Refining an antibody Fv against yeast twinfilin-1

A tyrosine flanked by acidic residues sits on a loop of our target, the ADF-H domain of twinfilin-1 from Saccharomyces cerevisiae. That loop and the neighbouring strands form the site for an antibody Fv.

Target sequence: PLSLTFRVNSEKPINEILDSEGKNLIIFQIDPSNETIQIVQSDTCPSVDELYIDLPGPSYTIFRQGDSSFFIYSCPSGSKVKDRMIYASNKNGFINYLKNDQKIAFSKVVEIGDFVELDKSLLMATNK

Starting design: VH: QVQLQESGPGLVKPSETLSLTCTVSGFSVSFFYWHWVRQAPGKGLEWLGVIEGSGKTKYNTPFTSRLTISVDTSKNQFSLKLSSVTAADTAVYYCARSVMKAFDHWGQGTLVTVSS VL: EIVLTQSPDFQSVTPKEKVTITCRASQSVRKLLHWYQQKPDQSPKLLIKHASTLQSGIPSRFSGSGSGTDFTLTINSLEAEDAATYYCQQTYSSPLTFGQGTKLEIK

Backbone model:
């Protein structure tokens, strides 16, 4: 289904973090025990060269550089099947929540396996 | 907010097993990589190993035969056992979290003395 | 194993001076080199990550530069509370390693 199965649990509105605090990187993970999507890291990342989505399980990431906004779904090779399924089924619902509720639109949605598989030239090429 | 706290006995006899636990609050241990680092008195920092929530580990080479790192997701803890200790294992032991490859949160450290 | 060699081992400095500490890696670590501050009886504190990115909450007088094998931590206008031991760390390749440390003292 397109609806969000897990509630988003964030201390601050996500658009406030991006707009008011000057952060350009937010990493989210699903916590199945509490049935939430939550922020696990927010930061200022100077360029795609310093973008290290180095987590043991799947994650969603917002990354802004210049006028471009990216949604990155990371699914590391060691991820449990159950976790892969949970993240895959909630991805579109979370993107819709970010767009409709938080007014955060993306120039591209990118899926990667491990962070070493990230094609940084592909991220830069999405500026069209 | 993530906080880490080491606990365990401060004195261990030679040849016995050093056992420490790191209690994590503010976030689930399942989400990140968790490390043990030690520092002998007056010396530098030495990385011991890492664990992730699944239980998968990697150890620094000199410790592969003596070190076990484990995780208990129900208690939100990860632990260290170092067997057959000697005086050379006397150190302050730190637990730490890594995010984006950097160690951004550290416990306060606990001194373990190996002495007969 | 990647060896990190810091220079100097020890430096006695006057407040408000500029301090430069170097870290040289035995092989490239790209930008996966981080700097930590450790005050007496305290745990290490992350200052600079990824060679040059200032950690949130760290004063702007701290900066880092470098890539590959040669890295520098700079403290512009040293303050008394900056007396500490400073460590570089690489996380490019296992085993993760630290430099031997640089101790800064106030004259």
């Amino acid at each position: 289904p397109l609806s969000l199965t897990f509630r988003v649990n964030s201390e601050k509105p996500i658009n406030e973090i991006l707009d008011s605090e000057g952060k350009n990187l937010i990493i989210f993970q699903i916590d199945p025990s509490n049935e939430t999507i939550q922020i696990v890291q927010s930061d200022t990342c100077p360029s795609v060269d310093e973008l290290y989505i180095d987590l043991p399980g799947p994650s969603y990431t917002i990354f802004r550089q210049g006028d471009s906004s990216f949604f990155i779904y990371s699914c590391p090779s060691g991820s449990k099947v159950k976790d892969r399924m949970i993240y895959a089924s909630n991805k579109n619902g979370f993107i819709n929540y970010l767009k409709n509720d938080q007014k955060i639109a993306f120039s591209k949605v990118v899926e990667i396996g491990d962070f070493v598989e990230l094609d940084k030239s592909l991220l830069m090429a999405t500026n069209k | 907010q993530v906080q880490l706290q080491e606990s365990g006995p401060g004195l261990v006899k030679p040849s016995e097993t050093l056992s420490l636990t790191c209690t994590v609050s503010g976030f689930s241990v399942s989400f990140f990589y968790w490390h043990w680092v030690r520092q002998a008195p007056g010396k530098g920092l030495e990385w011991l190993g890492v664990i992730e929530g699944s239980g998968k580990t990697k150890y620094n080479t000199p410790f592969t035969s003596r070190l076990t790192i484990s995780v208990d997701t129900s208690k939100n803890q990860f632990s260290l056992k170092l067997s057959s200790v000697t005086a050379a294992d006397t150190a302050v032991y730190y637990c730490a979290r890594s995010v984006m490859k950097a160690f951004d949160h550290w416990g306060q450290g606990t001194l373990v003395t190996v002495s007969s | 194993e990647i060896v990190l060699t810091q220079s100097p081992d020890f430096q006695s400095v006057t407040p408000k001076e500029k301090v430069t500490i170097t870290c040289r890696a035995s092989q490239s670590v790209r930008k996966l080199l981080h700097w930590y501050q450790q005050k007496p009886d305290q745990s290490p504190k992350l200052l600079i990550k990824h060679a040059s990115t200032l950690q949130s909450g760290i004063p702007s007088r701290f900066s880092g530069s470098g890539s590959g094998t040669d890295f520098t931590l700079t403290i512009n206008s040293l303050e008394a509370e900056d007396a500490a031991t400073y460590y570089c760390q690489q996380t490019y390749s296992s085993p993760l390693t630290f430099g031997q440390g640089t101790k800064l003292e106030i004259k």

All structures and effects on binding here are computed, not measured. Numbering is sequential along each chain and follows no antibody scheme. Binder residues are marked heavy or light, and all others are the target's.

At the start, heavy Phe27, heavy Phe31 and heavy Phe32 cover the strands around Gln29 and Val40. Heavy Met100 lies against Leu25, Ile27 and the loop tyrosine, Tyr52, which also meets light Leu32 and light His50. Each trial is built on and compared with the working design, the best one so far.

The first trial combines heavy p.Tyr33Val and heavy p.Lys101Tyr, and their predicted affinity trails that of the working design by a wide margin. Heavy Tyr33, in CDR-H1, ordinarily rests on Asp54, Leu55 and Pro56, while heavy Lys101, in CDR-H3, forms a salt bridge with Asp54. The variant cannot be placed reliably on the target. Losing the ring, the charge or both may be responsible, and neither change is kept.

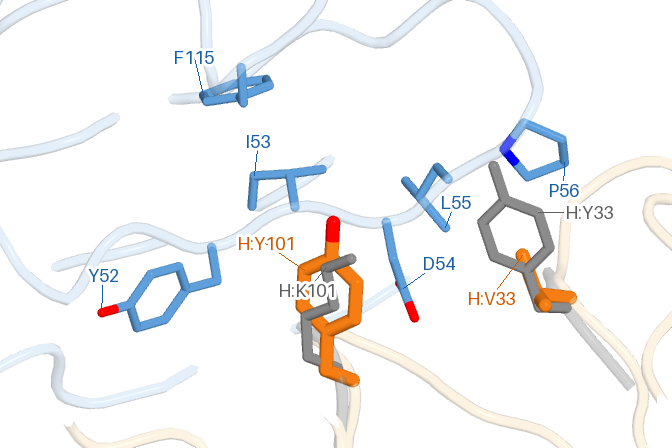
Heavy p.Tyr33Val and heavy p.Lys101Tyr near Tyr52, Asp54, Leu55 and Pro56, with old side chains gray, new ones orange and target residues blue. These views use one predicted model apiece and draw its polar contacts as dashes; the text goes by what most predictions agree on, which may be fewer bonds.

On the next prediction, light p.Leu32Tyr would make binding far weaker. This CDR-L1 leucine sits against Tyr52. A larger, rigid ring may not fit there, though the variant yields no trustworthy complex in which to check. Leucine stays.

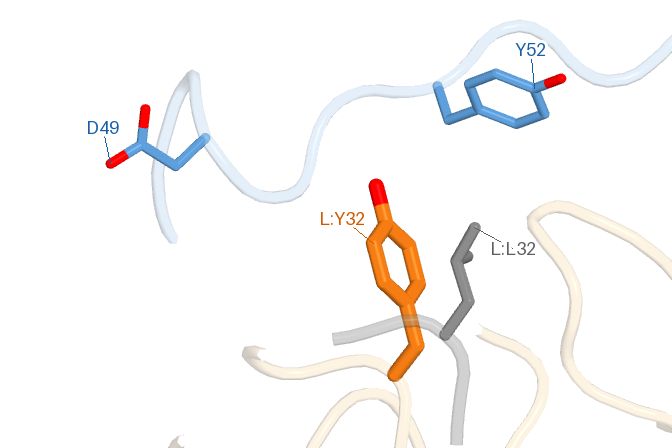
Light p.Leu32Tyr beside target Asp49 and Tyr52.

It would seem that heavy p.Tyr33Arg leaves predicted affinity about where it was. Arginine gives up the ring's contacts with Leu55 and Pro56 but pairs with the charge of Asp54 and hydrogen bonds to its backbone. Polar gains plausibly offset lost packing, and the working design keeps tyrosine.

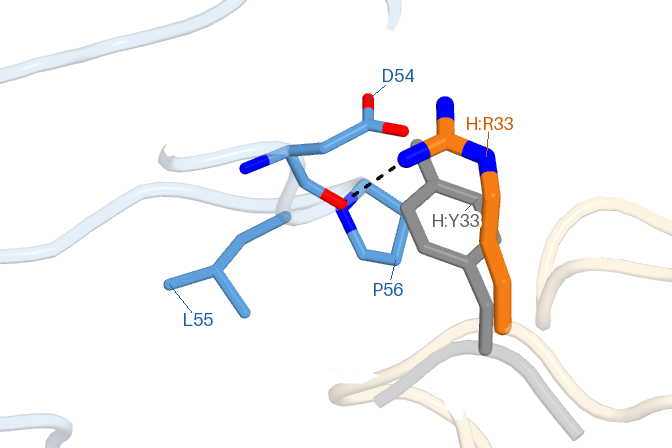
Heavy p.Tyr33Arg beside target Asp54, Leu55 and Pro56.

With heavy p.Met100Arg and light p.Tyr92Phe together, modelled binding improves. The CDR-H3 arginine retains methionine's packing against Leu25, Ile27 and Tyr52. It adds a salt bridge to Asp43 and hydrogen bonds to Gln41 and the backbone of Glu50 and Leu51. Its hydrocarbon stem and charged tip seem well matched to a greasy patch bordered by oxygen atoms. Light position 92, in CDR-L3, makes no lasting contact with either ring, so arginine is the likelier cause, although this trial cannot separate them. Both changes are carried forward.

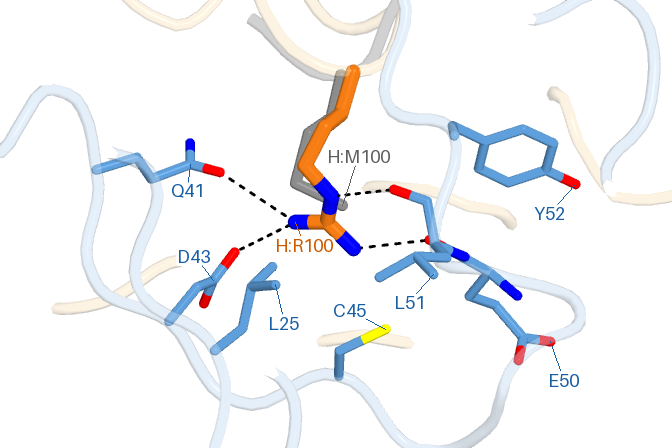
Heavy p.Met100Arg among target Leu25, Gln41, Asp43, Glu50, Leu51 and Tyr52.

For heavy p.Arg100Thr, predicted affinity is compromised. Threonine only grazes Gln41 and the loop from Tyr52 to Asp54, and arginine's salt bridge and hydrogen bonds disappear. A short polar side chain apparently lacks the reach, so arginine stays.

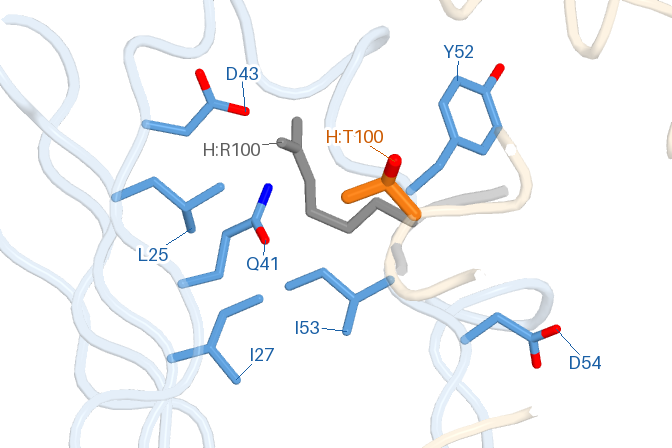
Heavy p.Arg100Thr among target Leu25, Ile27, Gln41, Asp43 and Tyr52.

The computed affinity conferred by heavy p.Gly55Glu roughly equals that of the working design. Neither residue at this CDR-H2 position engages the target steadily, which may be why an added negative charge is tolerated against an acidic site. The change is not kept.

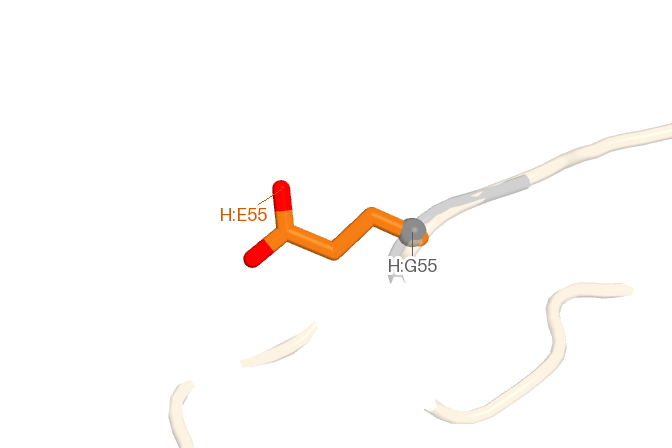
Heavy p.Gly55Glu, with no target residue near enough to draw.

As modelled, light p.Leu32Trp would make binding much weaker. Tryptophan still meets Tyr52 and also reaches Glu50, but heavy Arg100 loses its packing on Tyr52 and trades its backbone partner Leu51 for Tyr52. The bulky ring may disturb how CDR-H3 sits, a reminder to look at a residue's neighbours as well as its own contacts. Leucine is retained.

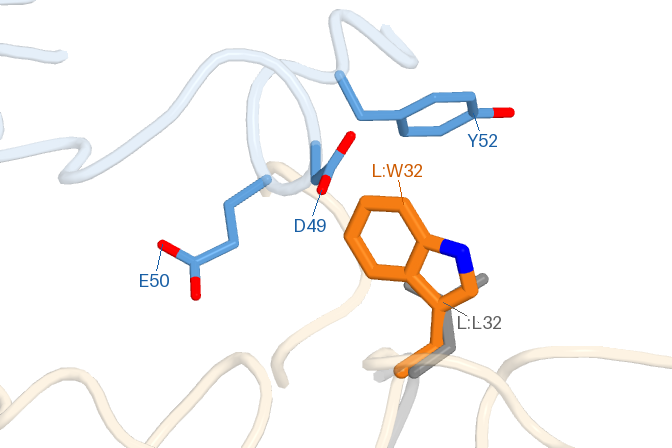
Light p.Leu32Trp beside target Asp49, Glu50 and Tyr52.

Light p.Arg30His appears to leave computed affinity essentially where it was. In the working design this CDR-L1 arginine forms a salt bridge with Glu117, whereas histidine finds no stable partner. Ion pairs at an interface's edge often contribute little because water competes for them, and that may apply here. Arginine remains.

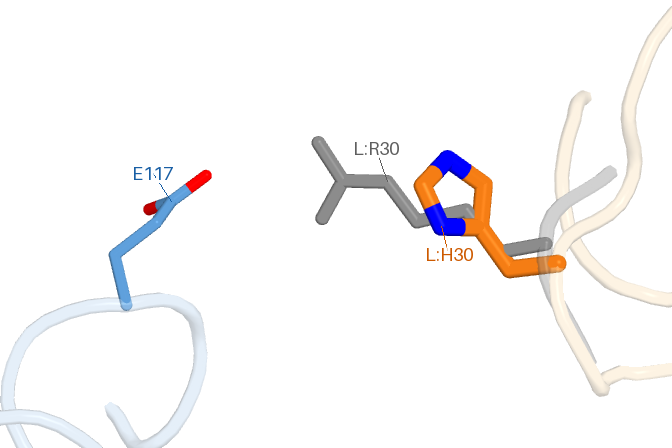
Light p.Arg30His near target Glu117.

Predicted binding with heavy p.Lys101Tyr alone worsens. Tyrosine preserves the contacts with Tyr52 and Asp54, and its backbone hydrogen bonds to Asp54, but the salt bridge is gone. A flexible, positive side chain seems to suit this acidic loop better than a neutral ring, so lysine stays.

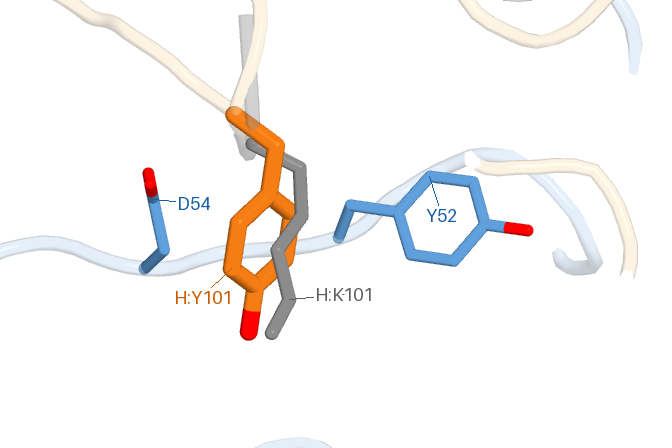
Heavy p.Lys101Tyr beside target Tyr52 and Asp54.

For heavy p.Glu52Lys with light p.Ser56Gln, expected affinity is practically unaltered. The first change, in CDR-H2, removes a contact with Pro56. The second, in CDR-L2, turns a glancing approach to Lys23 into a hydrogen bond. These effects could cancel or could each be small, and neither change is adopted.

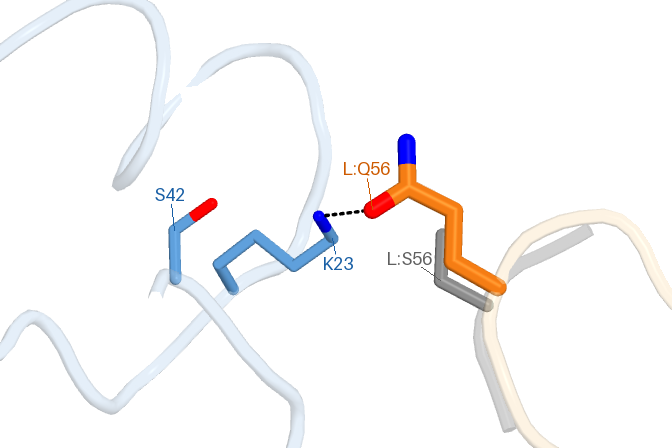
Light p.Ser56Gln near target Lys23 and Ser42.

The predicted affinity conferred by heavy p.Arg100Ile falls far behind that of the working design. No dependable bound arrangement emerges, so any explanation rests on chemistry. Isoleucine is hydrophobic but, like threonine, short and branched near the backbone, and it cannot replace arginine's bonds to Gln41 and Asp43. Arginine is kept.

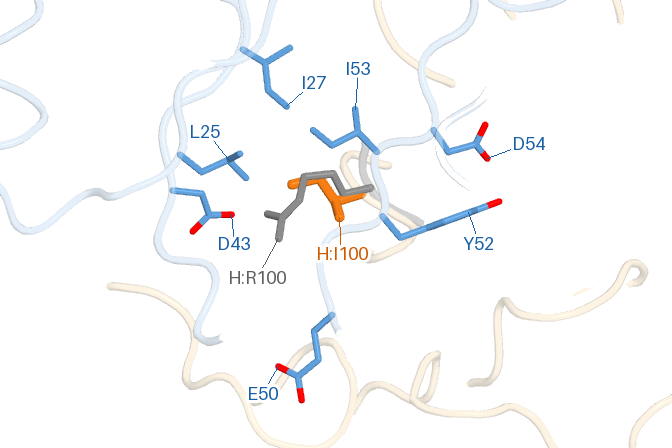
Heavy p.Arg100Ile among target Leu25, Ile27, Asp43, Glu50 and Tyr52.

By the next prediction, light p.Leu32Phe would make binding weaker. Phenylalanine touches Tyr52 as leucine does, yet heavy Arg100 loses its contact with Ile27 and its hydrogen bond to the Leu51 backbone. Tyrosine, tryptophan and phenylalanine have now all fared worse here, suggesting that the space suits a smaller aliphatic side chain. Leucine again stays.

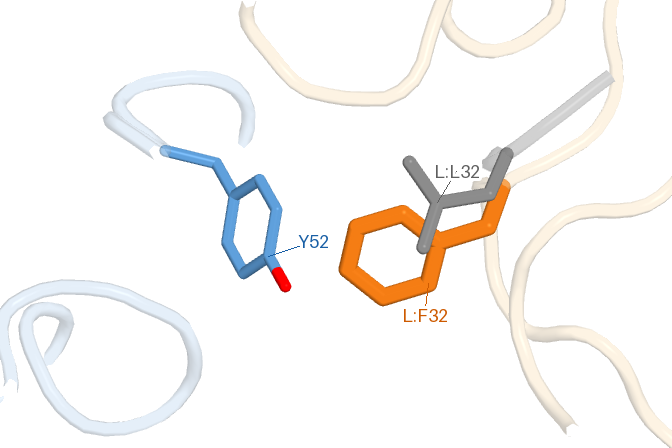
Light p.Leu32Phe beside target Tyr52.

It would seem that heavy p.Phe31Trp leaves predicted affinity higher. In the working design this CDR-H1 phenylalanine engages only Gln29, through packing and a hydrogen bond from its own backbone. Tryptophan loses that bond but spreads across Gln29, Ile30, Asp31, Gln38 and Val40. Its broad ring probably covers the face of the strands more fully, and it joins the working design.

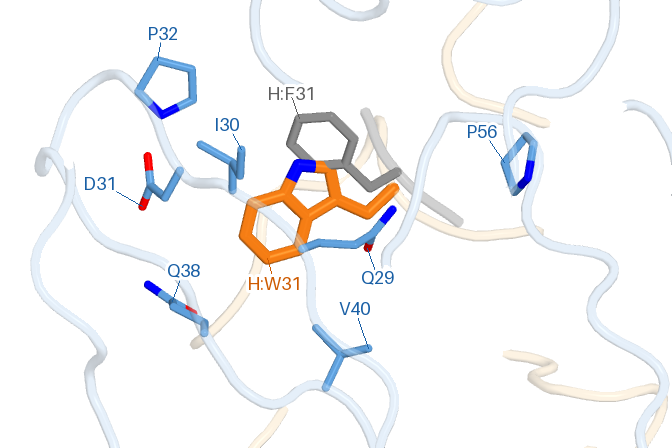
Heavy p.Phe31Trp near target Gln29, Ile30, Asp31, Gln38 and Val40.

With heavy p.Gly26His and light p.Arg30Asn, modelled binding holds about level. Heavy position 26, in CDR-H1, merely brushes Gln38 before and after. Light Arg30 now lies near the similarly charged Lys120, and asparagine removes that possible repulsion without making a steady contact. Both positions look peripheral, and neither change is kept.

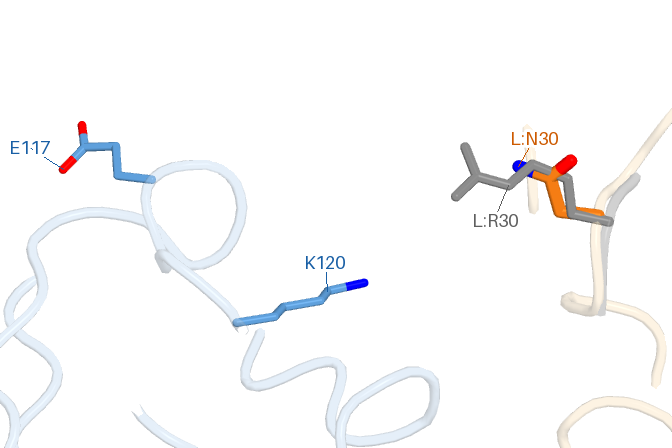
Light p.Arg30Asn near target Glu117 and Lys120.

For light p.His50Tyr, computed affinity is largely unaltered. The new CDR-L2 ring keeps the contact with Tyr52 and extends to Glu50. Meanwhile, Glu50 gains a hydrogen bond from light Thr53 and loses its salt bridge with light Lys31. This looks like an even exchange, and histidine remains.

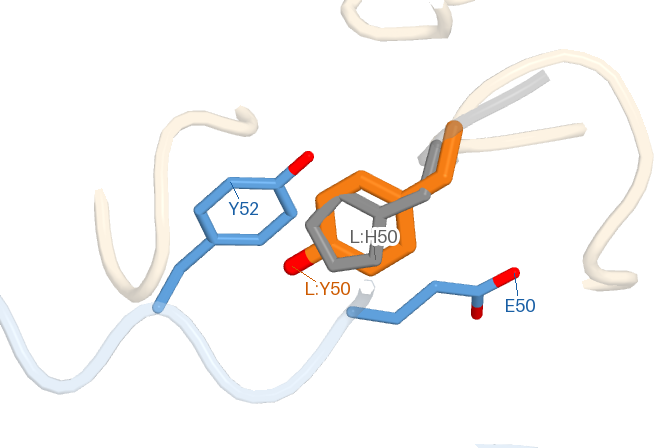
Light p.His50Tyr beside target Glu50 and Tyr52.

The predicted affinity conferred by heavy p.Trp31Phe with heavy p.Lys101Arg slightly trails that of the working design. Phenylalanine picks up Pro32 and a backbone hydrogen bond to Gln29 but lets go of Gln38 and Val40. Arginine forms a salt bridge with Asp54, which lysine by now lacks, but loses lysine's contact with Tyr52 and its backbone hydrogen bond to Asp54. The earlier gain from tryptophan makes its removal a plausible cause, while arginine's own effect is unresolved. Both changes are set aside.

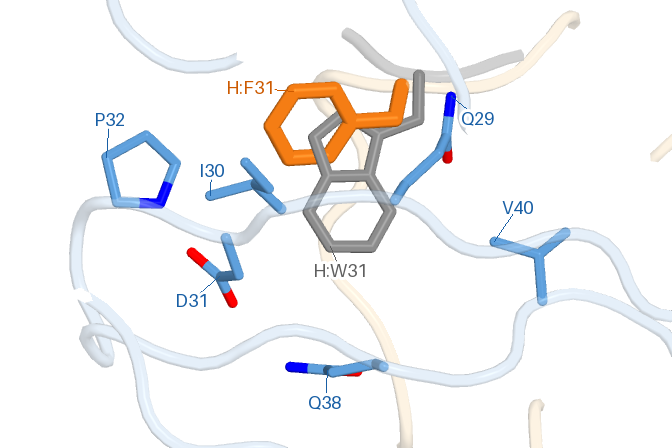
Heavy p.Trp31Phe near target Gln29, Ile30, Asp31, Pro32, Gln38 and Val40.

As computed, heavy p.Trp31Gln would make binding little different. Glutamine lies against Gln29 alone but hydrogen bonds to both Gln29 and Gln38. Pairing amide groups can apparently stand in for broad packing on this partly polar surface. The working design keeps tryptophan.

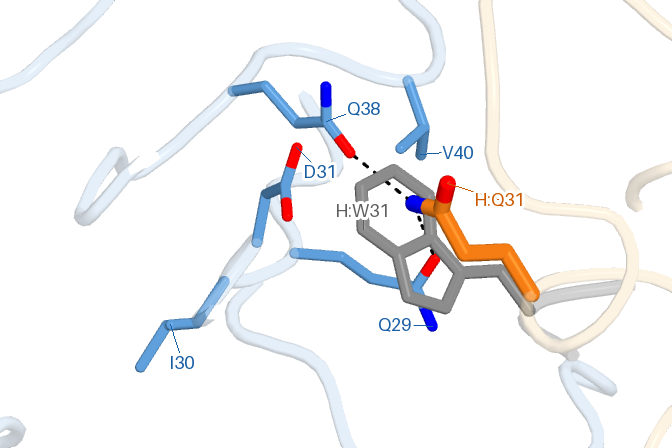
Heavy p.Trp31Gln near target Gln29, Ile30, Asp31, Gln38 and Val40.

Heavy p.Val99Ile appears to leave predicted affinity higher. This CDR-H3 valine only skims Ile27, Gln41 and Asp54, whereas isoleucine settles against Gln41 and Leu55. The extra carbon probably fills a small gap while preserving valine's branched shape. The change is carried forward.

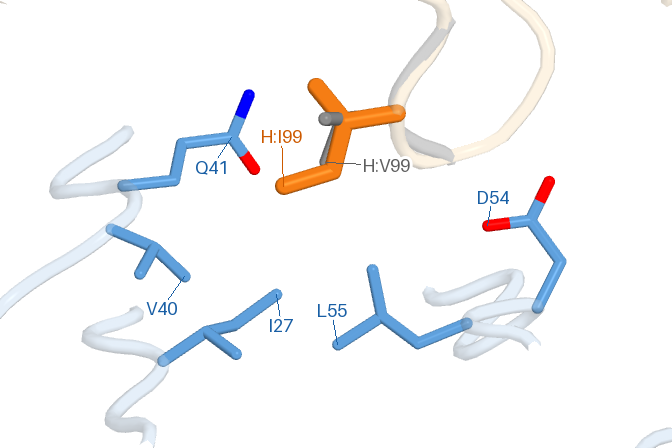
Heavy p.Val99Ile among target Ile27, Val40, Gln41, Asp54 and Leu55.

The best design overall carries heavy p.Phe31Trp, heavy p.Val99Ile, heavy p.Met100Arg and light p.Tyr92Phe. It is predicted to bind far better than the starting design, and its interface is modelled with confidence.

Final design: VH: QVQLQESGPGLVKPSETLSLTCTVSGFSVSWFYWHWVRQAPGKGLEWLGVIEGSGKTKYNTPFTSRLTISVDTSKNQFSLKLSSVTAADTAVYYCARSIRKAFDHWGQGTLVTVSS VL: EIVLTQSPDFQSVTPKEKVTITCRASQSVRKLLHWYQQKPDQSPKLLIKHASTLQSGIPSRFSGSGSGTDFTLTINSLEAEDAATYYCQQTFSSPLTFGQGTKLEIK

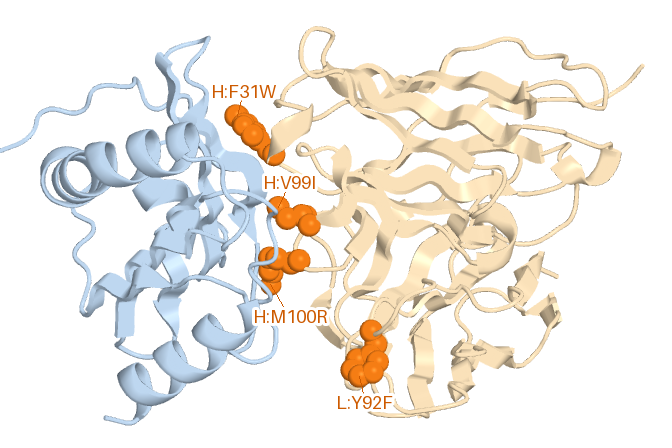
The whole final complex, with the target pale blue, the binder pale orange and side chains that differ from the start as orange spheres.

Against this target, the predictions favor an interface built around CDR-H3. Heavy position 100 is best served by arginine, which lies along Leu25, Ile27 and Tyr52 while bonding to Gln41, Asp43 and the loop backbone. Beside it they favor isoleucine at heavy 99 to reach Leu55, and lysine over tyrosine at heavy 101, next to Asp54. Heavy 31 can either cover the strands with tryptophan or hydrogen bond to them with glutamine. Heavy 33 accepts tyrosine or arginine, both of which engage Asp54, and light 32 does best with leucine against Tyr52.

The predictions argue against short, branched residues at heavy 100, aromatic rings at light 32, and the pairing of valine at heavy 33 with tyrosine at heavy 101. Changes around the rim make little computed difference. What they favor is a close fit at the centre, with each side chain meeting its own patch of the target without displacing its neighbours.